# An antibody against a Xre/MbcA/ParS-like antitoxin protein

The surface this antibody covers consists of two helical stretches and a loop, where acidic side chains lie among aromatic and small residues. It belongs to an antitoxin Xre/MbcA/ParS-like toxin-binding domain-containing protein from Actinomycetes.

Target sequence: MTDTAMDRTSAGKTSASGKHREKPARGEDVGPKLLPMKVRAAASAVGGQANLAEWVGVARSQPTRWAAGETEPSTAVARAVTDLEFIASRARMVWSDSVLPDWLNGHNAFLDGATPLEMIRQGRTSEVLDAITGDEAGVYA

Starting antibody Fv: VH: QVQLVQSGAEVKKPGASVKVSCKAFGYTFTNFAMHWVRQAPGQGLEWVGWINPKSGSTNYAQKFQGRVTMTRDTSISTAYMELSRLRSDDTAVYYCARFAYPAPSSTIWGQGTMVTVSS VL: DIQMTQSPSSVSASVGDRVTIACRASESVSRFLNWYQQRPGKAPQLLIYAASNLKSGVPSRFSGSGSGTDFTLTINSLQPEDFATYYCQQGYSSSATFGGGTKLEIK

Modelled complex:
Amino acid sequence: MTDTAMDRTSAGKTSASGKHREKPARGEDVGPKLLPMKVRAAASAVGGQANLAEWVGVARSQPTRWAAGETEPSTAVARAVTDLEFIASRARMVWSDSVLPDWLNGHNAFLDGATPLEMIRQGRTSEVLDAITGDEAGVYA
Amino acid sequence: QVQLVQSGAEVKKPGASVKVSCKAFGYTFTNFAMHWVRQAPGQGLEWVGWINPKSGSTNYAQKFQGRVTMTRDTSISTAYMELSRLRSDDTAVYYCARFAYPAPSSTIWGQGTMVTVSS
Amino acid sequence: DIQMTQSPSSVSASVGDRVTIACRASESVSRFLNWYQQRPGKAPQLLIYAASNLKSGVPSRFSGSGSGTDFTLTINSLQPEDFATYYCQQGYSSSATFGGGTKLEIK
């Protein structure tokens, strides 16, 4: 399994799609307070808000607006960002902040050569978590 | 304790095949790729390939394509490497290893299996 | 496959010396460069991961640096137990290629 990381979806999902129109908040799914905090953590994990925008296929300004509470992402993007934040919080028990973006983009043999970012984007976060969970046990031994 | 225990030394003739086993203890076998690395006497380390024990997917170094087969049996937490059409320059210690990607402290090596190929 | 080049292939040094070993990748491996120590007759042991992080239990006289293609392992104030062979290994791509090794011998 060899690919150029997670780029398959980014080419077709540029900011011009118009999916970032301002939407009413959906209080029960993505509370404003909880989501802005997760946006900042997810952006940090991938090396910045521009990288986060590229990963989910939105305009470069959108993560900043989400973090400020000015706009909300679509349900699909909100789930992707939430999943990334969840995985990143677990991976920080193993990897330093300076290495974490590189780990997320590295080809991983446990993931059949895919990158963690590819797997998270596809909703396959349990496989990424399994690798991190096993490694936590080794870290403290 | 986390460890990898390999099968014993083998002596083979050119043209034969060898199958080395590697049994994992103390961790969830299917959560980590298993790598195979060899070292000829007096030489450096040479990566042979990996297997993902969960899926069974493999990736082999180009040098070994067509001669190596990696398998596993998840019911006994054991990985296997089979090398066919042996030549004298396949004489080496063969290691199984769980490498430090994605987790750096989890690198574990088996004790090595000496495979000697002589005419 | 990414090729890893180590230099020097061997070095002679005395207890107390500072030694530097270089590793160069044929293409960027980011920070996913590991260093292993191998004593005669033993399996290699992880020393440094992700370029500069010491594995638990490794003495602070060992340090690593670099990113991209050029990496360095430094051993300050050599001890008798440090005379061994050292290997770099990239963990960025789906393969796991090693450098050719550097044998550190007592002078």
């Amino acid at each position: 399994m060899t690919d150029t990381a997670m780029d398959r979806t980014s080419a077709g999902k540029t900011s011009a799609s118009g999916k970032h129109r301002e939407k009413p908040a959906r209080g029960e799914d993505v509370g404003p307070k909880l989501l802005p905090m997760k946006v900042r953590a997810a952006a940090s994990a991938v090396g910045g808000q521009a990288n986060l925008a590229e990963w989910v296929g939105v305009a470069r300004s959108q993560p900043t607006r989400w973090a400020a509470g000015e706009t909300e992402p679509s349900t699909a993007v909100a789930r992707a960002v939430t999943d990334l934040e969840f995985i990143a919080s677990r991976a920080r028990m193993v990897w330093s902040d300076s290495v974490l973006p590189d780990w997320l983009n590295g080809h991983n043999a446990f993931l059949d050569g895919a990158t963690p970012l590819e797997m998270i984007r596809q909703g396959r976060t349990s496989e990424v978590l399994d690798a991190i969970t096993g490694d936590e046990a080794g870290v403290y031994a | 304790q986390v460890q990898l225990v390999q099968s014993g030394a083998e002596v083979k003739k050119p043209g034969a095949s060898v199958k080395v086993s590697c049994k994992a203890f103390g961790y969830t076998f299917t959560n980590f790729a298993m790598h195979w690395v060899r070292q000829a006497p007096g030489q450096g380390l040479e990566w042979v390939g990996w297997i993902n024990p969960k899926s069974g997917s493999t990736n082999y170094a180009q040098k070994f394509q067509g001669r190596v087969t990696m398998t596993r049996d998840t019911s006994i937490s054991t990985a296997y490497m089979e090398l066919s059409r042996l030549r004298s320059d396949d004489t080496a210690v063969y290691y199984c290893a769980r490498f430090a990607y994605p987790a750096p402290s989890s690198t574990i090596w088996g004790q090595g299996t000496m495979v000697t190929v002589s005419s | 496959d990414i090729q890893m080049t180590q230099s020097p292939s061997s070095v002679s040094a005395s207890v107390g010396d500072r030694v530097t070993i270089a590793c160069r990748a044929s293409e960027s491996v980011s920070r996913f460069l590991n260093w292993y120590q191998q004593r005669p007759g033993k399996a290699p042991q992880l020393l440094i991961y992700a370029a500069s992080n010491l594995k638990s239990g490794v003495p602070s006289r060992f340090s690593g640096s670099g990113s991209g293609t050029d990496f360095t392992l430094t051993i300050n104030s050599l001890q008798p137990e440090d005379f061994a062979t050292y290997y770099c290994q990239q963990g960025y791509s789906s393969s796991a290629t090693f450098g050719g090794g550097t044998k550190l011998e007592i002078k």

Antibody residues carry HC for heavy chain or LC for light chain and are numbered sequentially along each; residues without a chain label belong to the target. All structures and effects on binding here come from computation, not experiment.

At the start, HC CDR-H2 meets the target loop at Ala109, Phe110 and Asp112, while CDR-H3 reaches Trp103 and Asp135. LC CDR-L1 sits by Asp102, and CDR-L3 lies along Gly106 and His107. Each round modifies the best design so far and is compared with it.

## The heavy chain loops and their light chain neighbours

What happens when the starting design receives HC Trp50Lys/Ser106Arg?

Prediction: The modelled interaction gets weaker, and both changes are dropped. HC Trp50 originally rests against Ala109 and Asp112, while HC Ser106 only grazes Asp135. The variant cannot be placed reliably on the target, so its contacts are unknown. Losing the broad tryptophan ring may cost more than positive charges near these aspartates can repay.

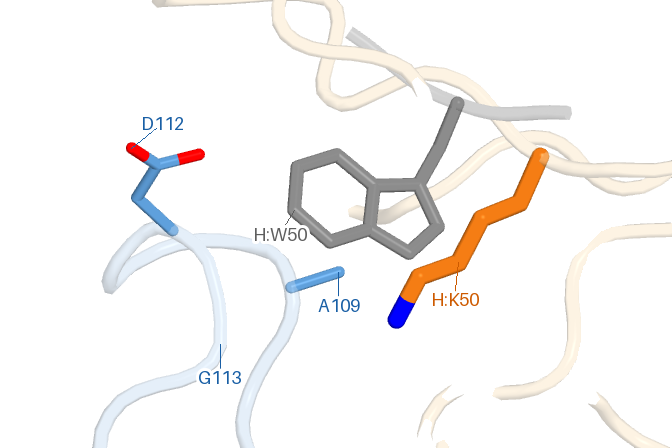
HC Trp50Lys is shown with the old side chain gray, the new one orange, and target Ala109, Asp112 and Gly113 blue. Here and below, any dashes link polar atoms that lie close in one sampled model; only those that persist from model to model count as bonds in the text.

How does HC Tyr101Val/LC Ser93Lys compare?

Prediction: It scores about level with the start, which is retained. HC Val101 keeps the tyrosine's faint contact with Asn108 but not with Trp103, and LC Lys93 skims His107 as the serine does. Elsewhere, packing is lost between HC Ala103 and Asp135 and between LC Phe32 and Trp103, at no evident net cost.

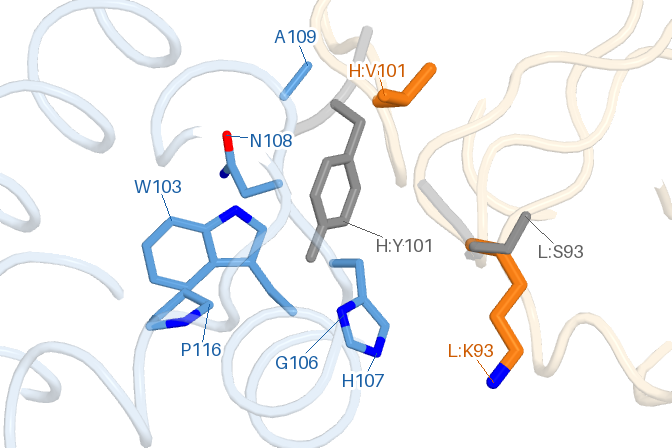
HC Tyr101Val/LC Ser93Lys appears with target residues including Trp103, His107 and Asn108.

What would you expect from HC Lys54Asn/LC Phe32Met?

Prediction: The modelled interaction hardly shifts, and neither change is kept. HC Asn54 gives up the lysine's salt bridge to Asp130. LC Met32 lies against Asp102 and Gly106, whereas the phenylalanine covers Val99, Asp102 and Trp103. New contacts may compensate: LC Arg31 bonds to Asp102 and the Ser98 backbone, and LC Ser94 meets His107.

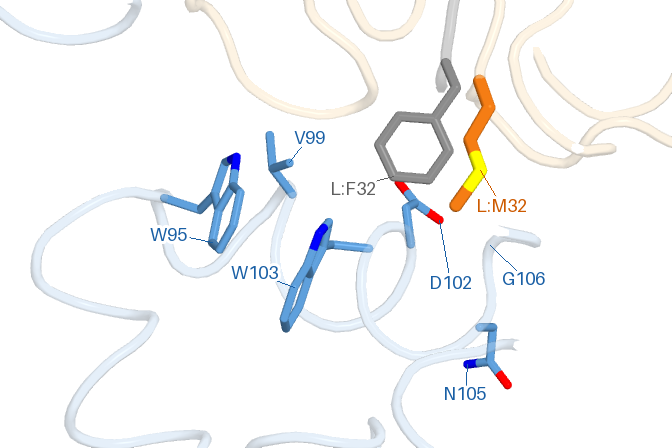
LC Phe32Met is drawn among target residues including Val99, Asp102, Trp103 and Gly106.

## Around Asp130, Asp102 and the target loop

Suppose each chain gains an arginine, through HC Asn31Arg/LC Ser30Arg. What follows?

Prediction: This pair scores above the start and becomes the best design so far. HC Arg31 brushes Asp130, Thr133 and Gly134 as well as Phe110, which the asparagine already grazes. LC Arg30 trades the serine's hydrogen bond and packing at Asp102 for contact with Asn105, while neighbouring LC Arg31 gains a salt bridge to Asp102. LC Phe32 exchanges Val99 for Gly106. Positive charge plausibly suits these acidic surroundings, though neither change is tested alone.

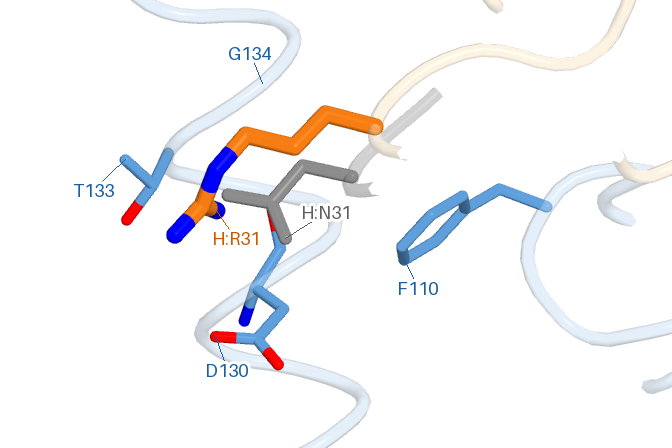
HC Asn31Arg is shown beside target Phe110, Asp130, Thr133 and Gly134.

With those arginines in place, what does LC Arg31Tyr/Ser94Arg do?

Prediction: It scores much the same and is set aside. LC Tyr31 still touches Asp102 but loses the arginine's salt bridge there and its hydrogen bond to the Ser98 backbone. LC Arg94, replacing a serine that hardly reaches His107, presses against His107 and Gly113 and hydrogen-bonds to the latter's backbone. Gain and loss may cancel.

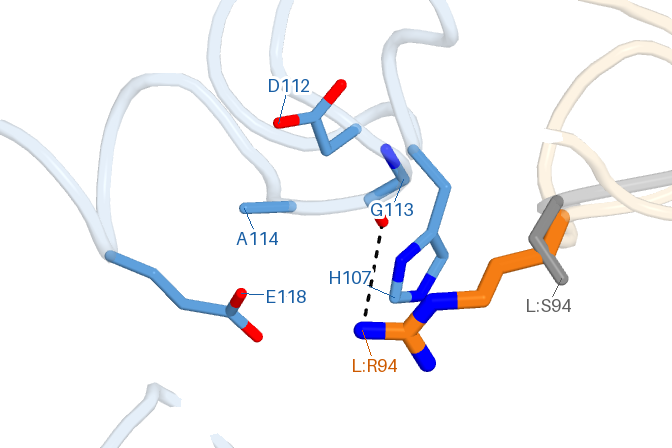
LC Ser94Arg appears with target residues including His107, Asp112 and Gly113.

How does the interface respond to two slightly larger side chains, HC Ala33Val/Ser57Thr?

Prediction: The modelled interaction stays about as strong, so the pair is left behind. HC Val33 extends the alanine's packing from Ala109 to Phe110, and HC Thr57 adds a hydrogen bond to the existing Asp112 contact. LC Arg30 gains a salt bridge to Asp102, but HC Trp50 loses contact with Gly113. Added contacts need not yield a net gain.

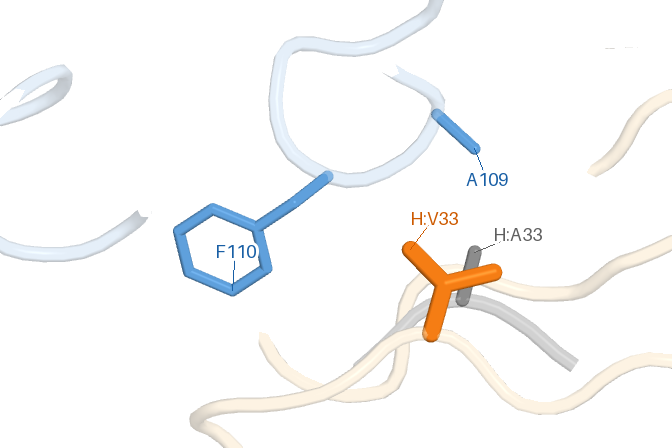
HC Ala33Val is drawn next to target Ala109 and Phe110.

And what about LC Ser56Arg/Gly91Tyr?

Prediction: The result is essentially a tie, and neither change carries forward. LC position 56 has no lasting target contact as serine or arginine, and LC position 91 only skims His107 as glycine or tyrosine. The added bulk apparently finds nothing to engage.

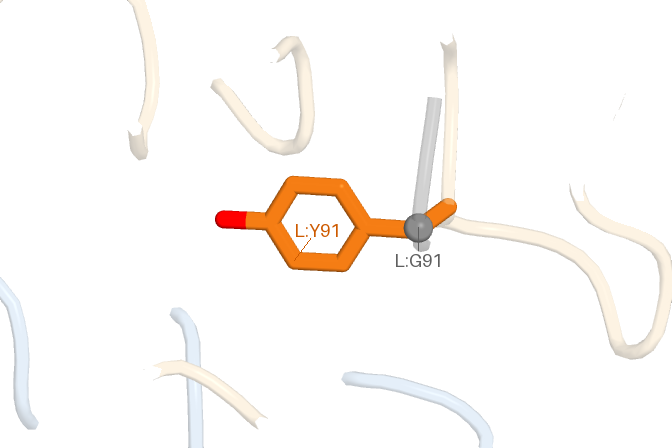
LC Gly91Tyr is shown with no target residue near enough to draw.

Where does LC Arg31Ser/Tyr92Phe land?

Prediction: It scores above the best design so far, and both changes stay. LC Ser31 gives up the arginine's Asp102 salt bridge and Ser98 bond, but hydrogen-bonds to Asp102 through both backbone and side chain. LC Arg30 takes over the salt bridge. LC Phe92 preserves the backbone-to-backbone bond with His107, loses another bond to that residue, and settles against Asn105 and Gly106. The benefit could come from the rearrangement around Asp102, the seating of a ring without its hydroxyl, or both.

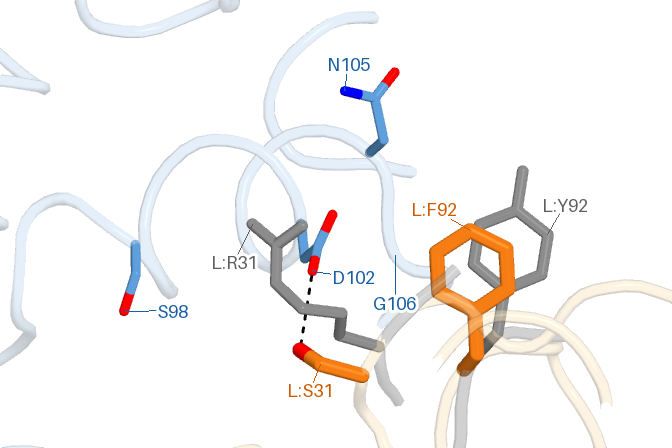
LC Arg31Ser/Tyr92Phe appears with target Ser98, Asp102, Asn105 and Gly106.

## CDR-H3 and the light chain framework

What comes of replacing two tyrosines, with HC Tyr101Gly/LC Tyr49Pro?

Prediction: The modelled interaction gets stronger, making this the best design so far. HC Tyr101 only grazes Trp103, Asn108 and Asp135, whereas HC Gly101 hydrogen-bonds to Asp135 through its backbone. HC Ser105 also gains a bond to the Asp135 backbone, though HC Pro102 loses contact with Trp95. Glycine may allow a loop shape that tyrosine and the earlier valine disfavor. LC position 49 has no stable target contact just before or after the change, but an indirect contribution from proline remains possible.

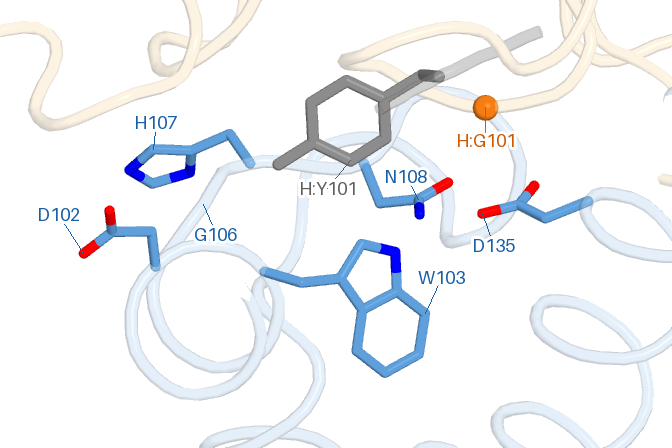
HC Tyr101Gly is shown with target residues including Trp103, Asn108 and Asp135.

## CDR-L1 and CDR-H2

How does LC Arg30Tyr/Phe32Lys fare, exchanging the places of a charge and a ring?

Prediction: It scores far below the best design so far and is discarded. LC Tyr30 touches Asp102 but lacks the arginine's salt bridge and Asn105 contact. LC Lys32 keeps contact with Asp102 and Trp103 and bonds to the Asp102 backbone, yet loses Val99 and forms no replacement salt bridge. HC Phe32 also leaves Gly138. Where the charge sits seems to matter, since the loop's net charge is unchanged.

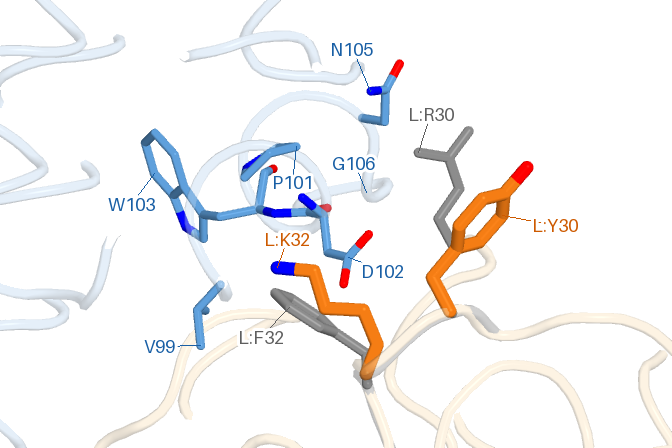
LC Arg30Tyr/Phe32Lys is drawn with target residues including Val99, Asp102, Trp103 and Asn105.

What is the effect of HC Asn52His/LC Ser93Gly?

Prediction: A much weaker modelled interaction rules this pair out. HC Asn52 lies against Phe110 and hydrogen-bonds to its backbone and to Asp112, while LC Ser93 scarcely meets His107. No dependable arrangement emerges for the new complex. The bulkier histidine may not fit the asparagine's bonding geometry, or glycine may loosen CDR-L3.

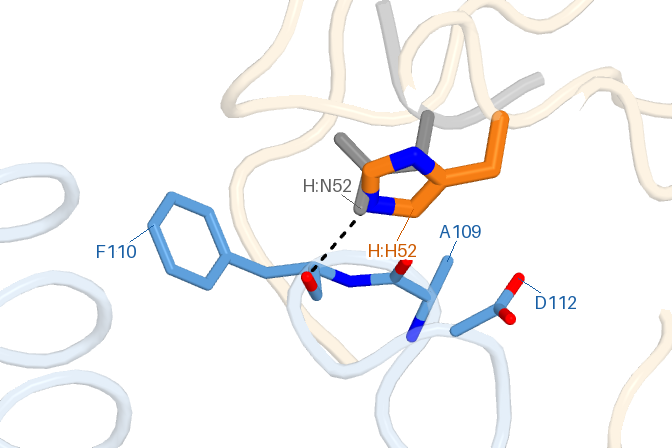
HC Asn52His appears beside target Ala109, Phe110 and Asp112.

## CDR-L3 and the stretch from Asp102 to His107

What does HC Pro102Tyr/LC Phe92Lys bring?

Prediction: The modelled interaction weakens sharply, and the changes are dropped. LC Lys92 loses the ring's packing against Asn105 and Gly106 as well as the His107 backbone bond. HC Tyr102 adds Asp102 to the proline's Trp103 contact, and HC Ala103 gains a bond to Trp95. However, LC Phe32 trades Val99 and Trp103 for Gly106, and LC Arg30 loses its packing at Asp102. Either change could drive this wider disturbance.

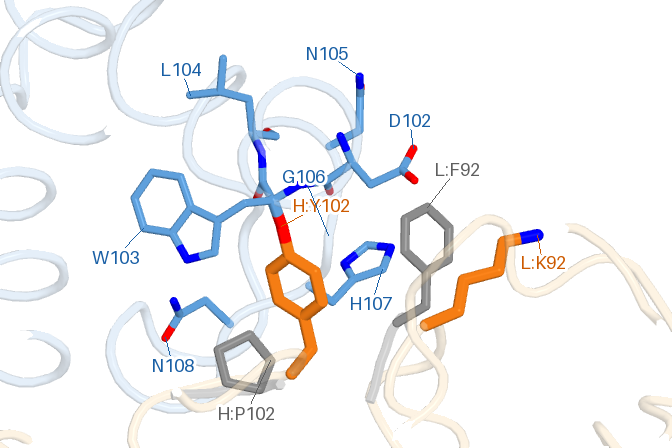
HC Pro102Tyr/LC Phe92Lys is shown along target residues Asp102 to Asn108.

How would you place LC Asn53Ile/Phe92Thr?

Prediction: This round scores far below the best design so far and is not kept. LC position 53 remains at the fringe of Val99. LC Thr92 retains the His107 backbone bond but not the Asn105 and Gly106 packing, and LC Ser94 stops resting on His107. The backbone bond alone appears insufficient.

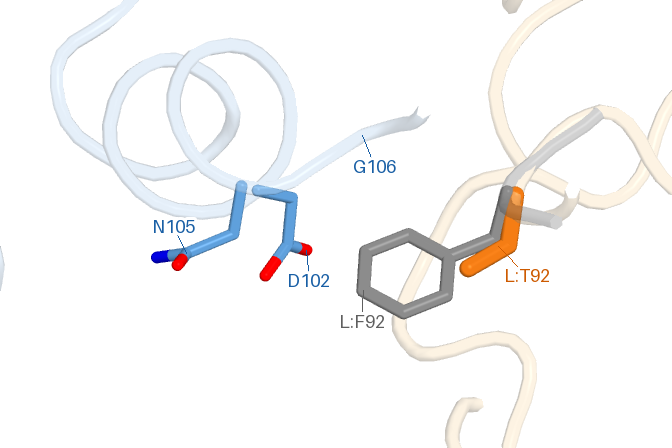
LC Phe92Thr appears with target Asp102, Asn105 and Gly106.

What happens with LC Ser31Glu/Phe92Leu?

Prediction: The modelled interaction becomes much weaker, so neither change stays. LC Glu31 replaces the serine's hydrogen bonds with a negative charge near Asp102, probably causing repulsion. LC Leu92 keeps the His107 bond but, although hydrophobic, does not reproduce the flat ring's contact with Asn105 and Gly106. LC Phe32 also loses Val99. The costs of the two changes cannot be separated.

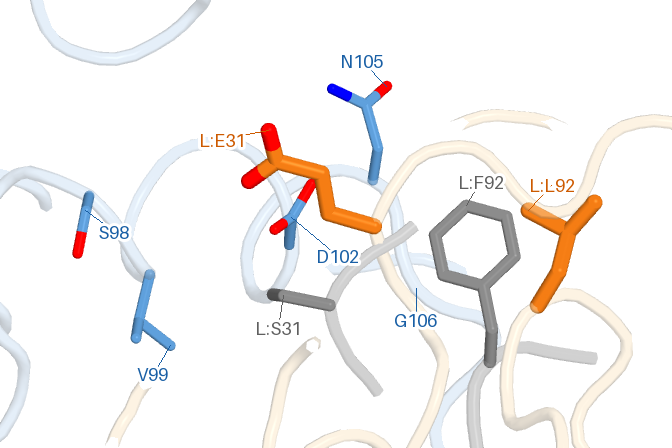
LC Ser31Glu/Phe92Leu is drawn with target residues including Asp102, Asn105 and Gly106.

What if LC Arg30Ser/Phe92Tyr restores two starting residues?

Prediction: It scores below the best design so far, which stands. LC Ser30 offers Asp102 a hydrogen bond in place of a salt bridge and no longer reaches Asn105, while LC Ser31 loses its backbone bond to Asp102. LC Tyr92 keeps Gly106 and the His107 bond but touches Asp102 instead of Asn105. Retaining a ring may explain why the drop is smaller than with lysine, threonine or leucine, although the accompanying changes differ.

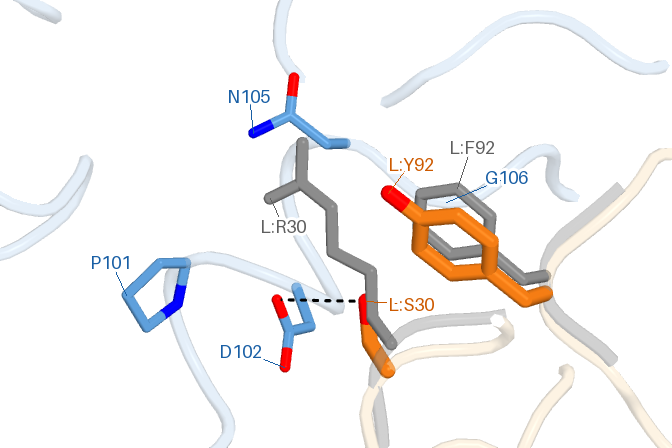
LC Arg30Ser/Phe92Tyr appears with target Pro101, Asp102, Asn105 and Gly106.

## The whole interface

The best design overall carries HC Asn31Arg/Tyr101Gly and LC Ser30Arg/Arg31Ser/Tyr49Pro/Tyr92Phe. It scores far above the start, and its interface is predicted with moderate confidence.

Final sequence: VH: QVQLVQSGAEVKKPGASVKVSCKAFGYTFTRFAMHWVRQAPGQGLEWVGWINPKSGSTNYAQKFQGRVTMTRDTSISTAYMELSRLRSDDTAVYYCARFAGPAPSSTIWGQGTMVTVSS VL: DIQMTQSPSSVSASVGDRVTIACRASESVRSFLNWYQQRPGKAPQLLIPAASNLKSGVPSRFSGSGSGTDFTLTINSLQPEDFATYYCQQGFSSSATFGGGTKLEIK

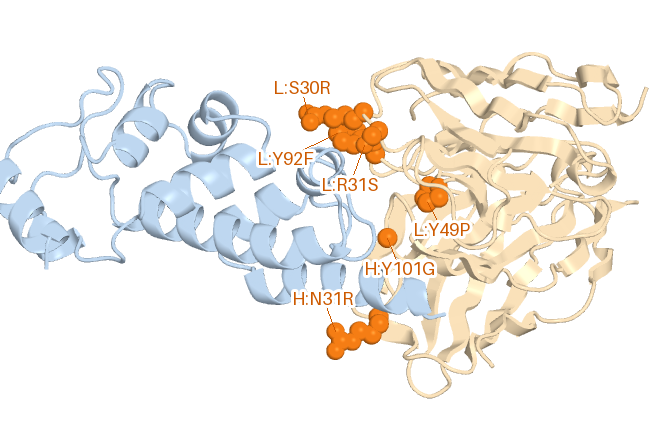
The final complex shows the target in pale blue and the antibody in pale orange, with side chains that differ from the start as orange spheres.

What, then, does this target want from a binder? Because the changes come in pairs, preferences at single positions are inferences.

On the light chain, the predictions favor surrounding Asp102 with a long, positive side chain, LC Arg30, and a small hydrogen-bond donor, LC Ser31. They favor phenylalanine at LC 92, with its ring against Asn105 and Gly106 and its backbone bonded to His107. LC Phe32 supplies nonpolar cover for Val99 and Trp103, though methionine appears tolerable.

On the heavy chain, they favor keeping the broad HC Trp50 ring and the compact, polar HC Asn52 against the loop around Asp112. Glycine at HC 101 accompanies backbone bonding to Asp135. HC Arg31 and HC Lys54 both form salt bridges with Asp130 in the final model, although the lysine seems replaceable in an earlier round.

The predictions disfavor designs with an acid at LC 31, a charge moved from LC 30 to LC 32, a nonaromatic residue at LC 92, lysine at HC 50 or histidine at HC 52. They show no benefit from the extra bulk tried at LC 56 and LC 91, where the target is largely out of reach.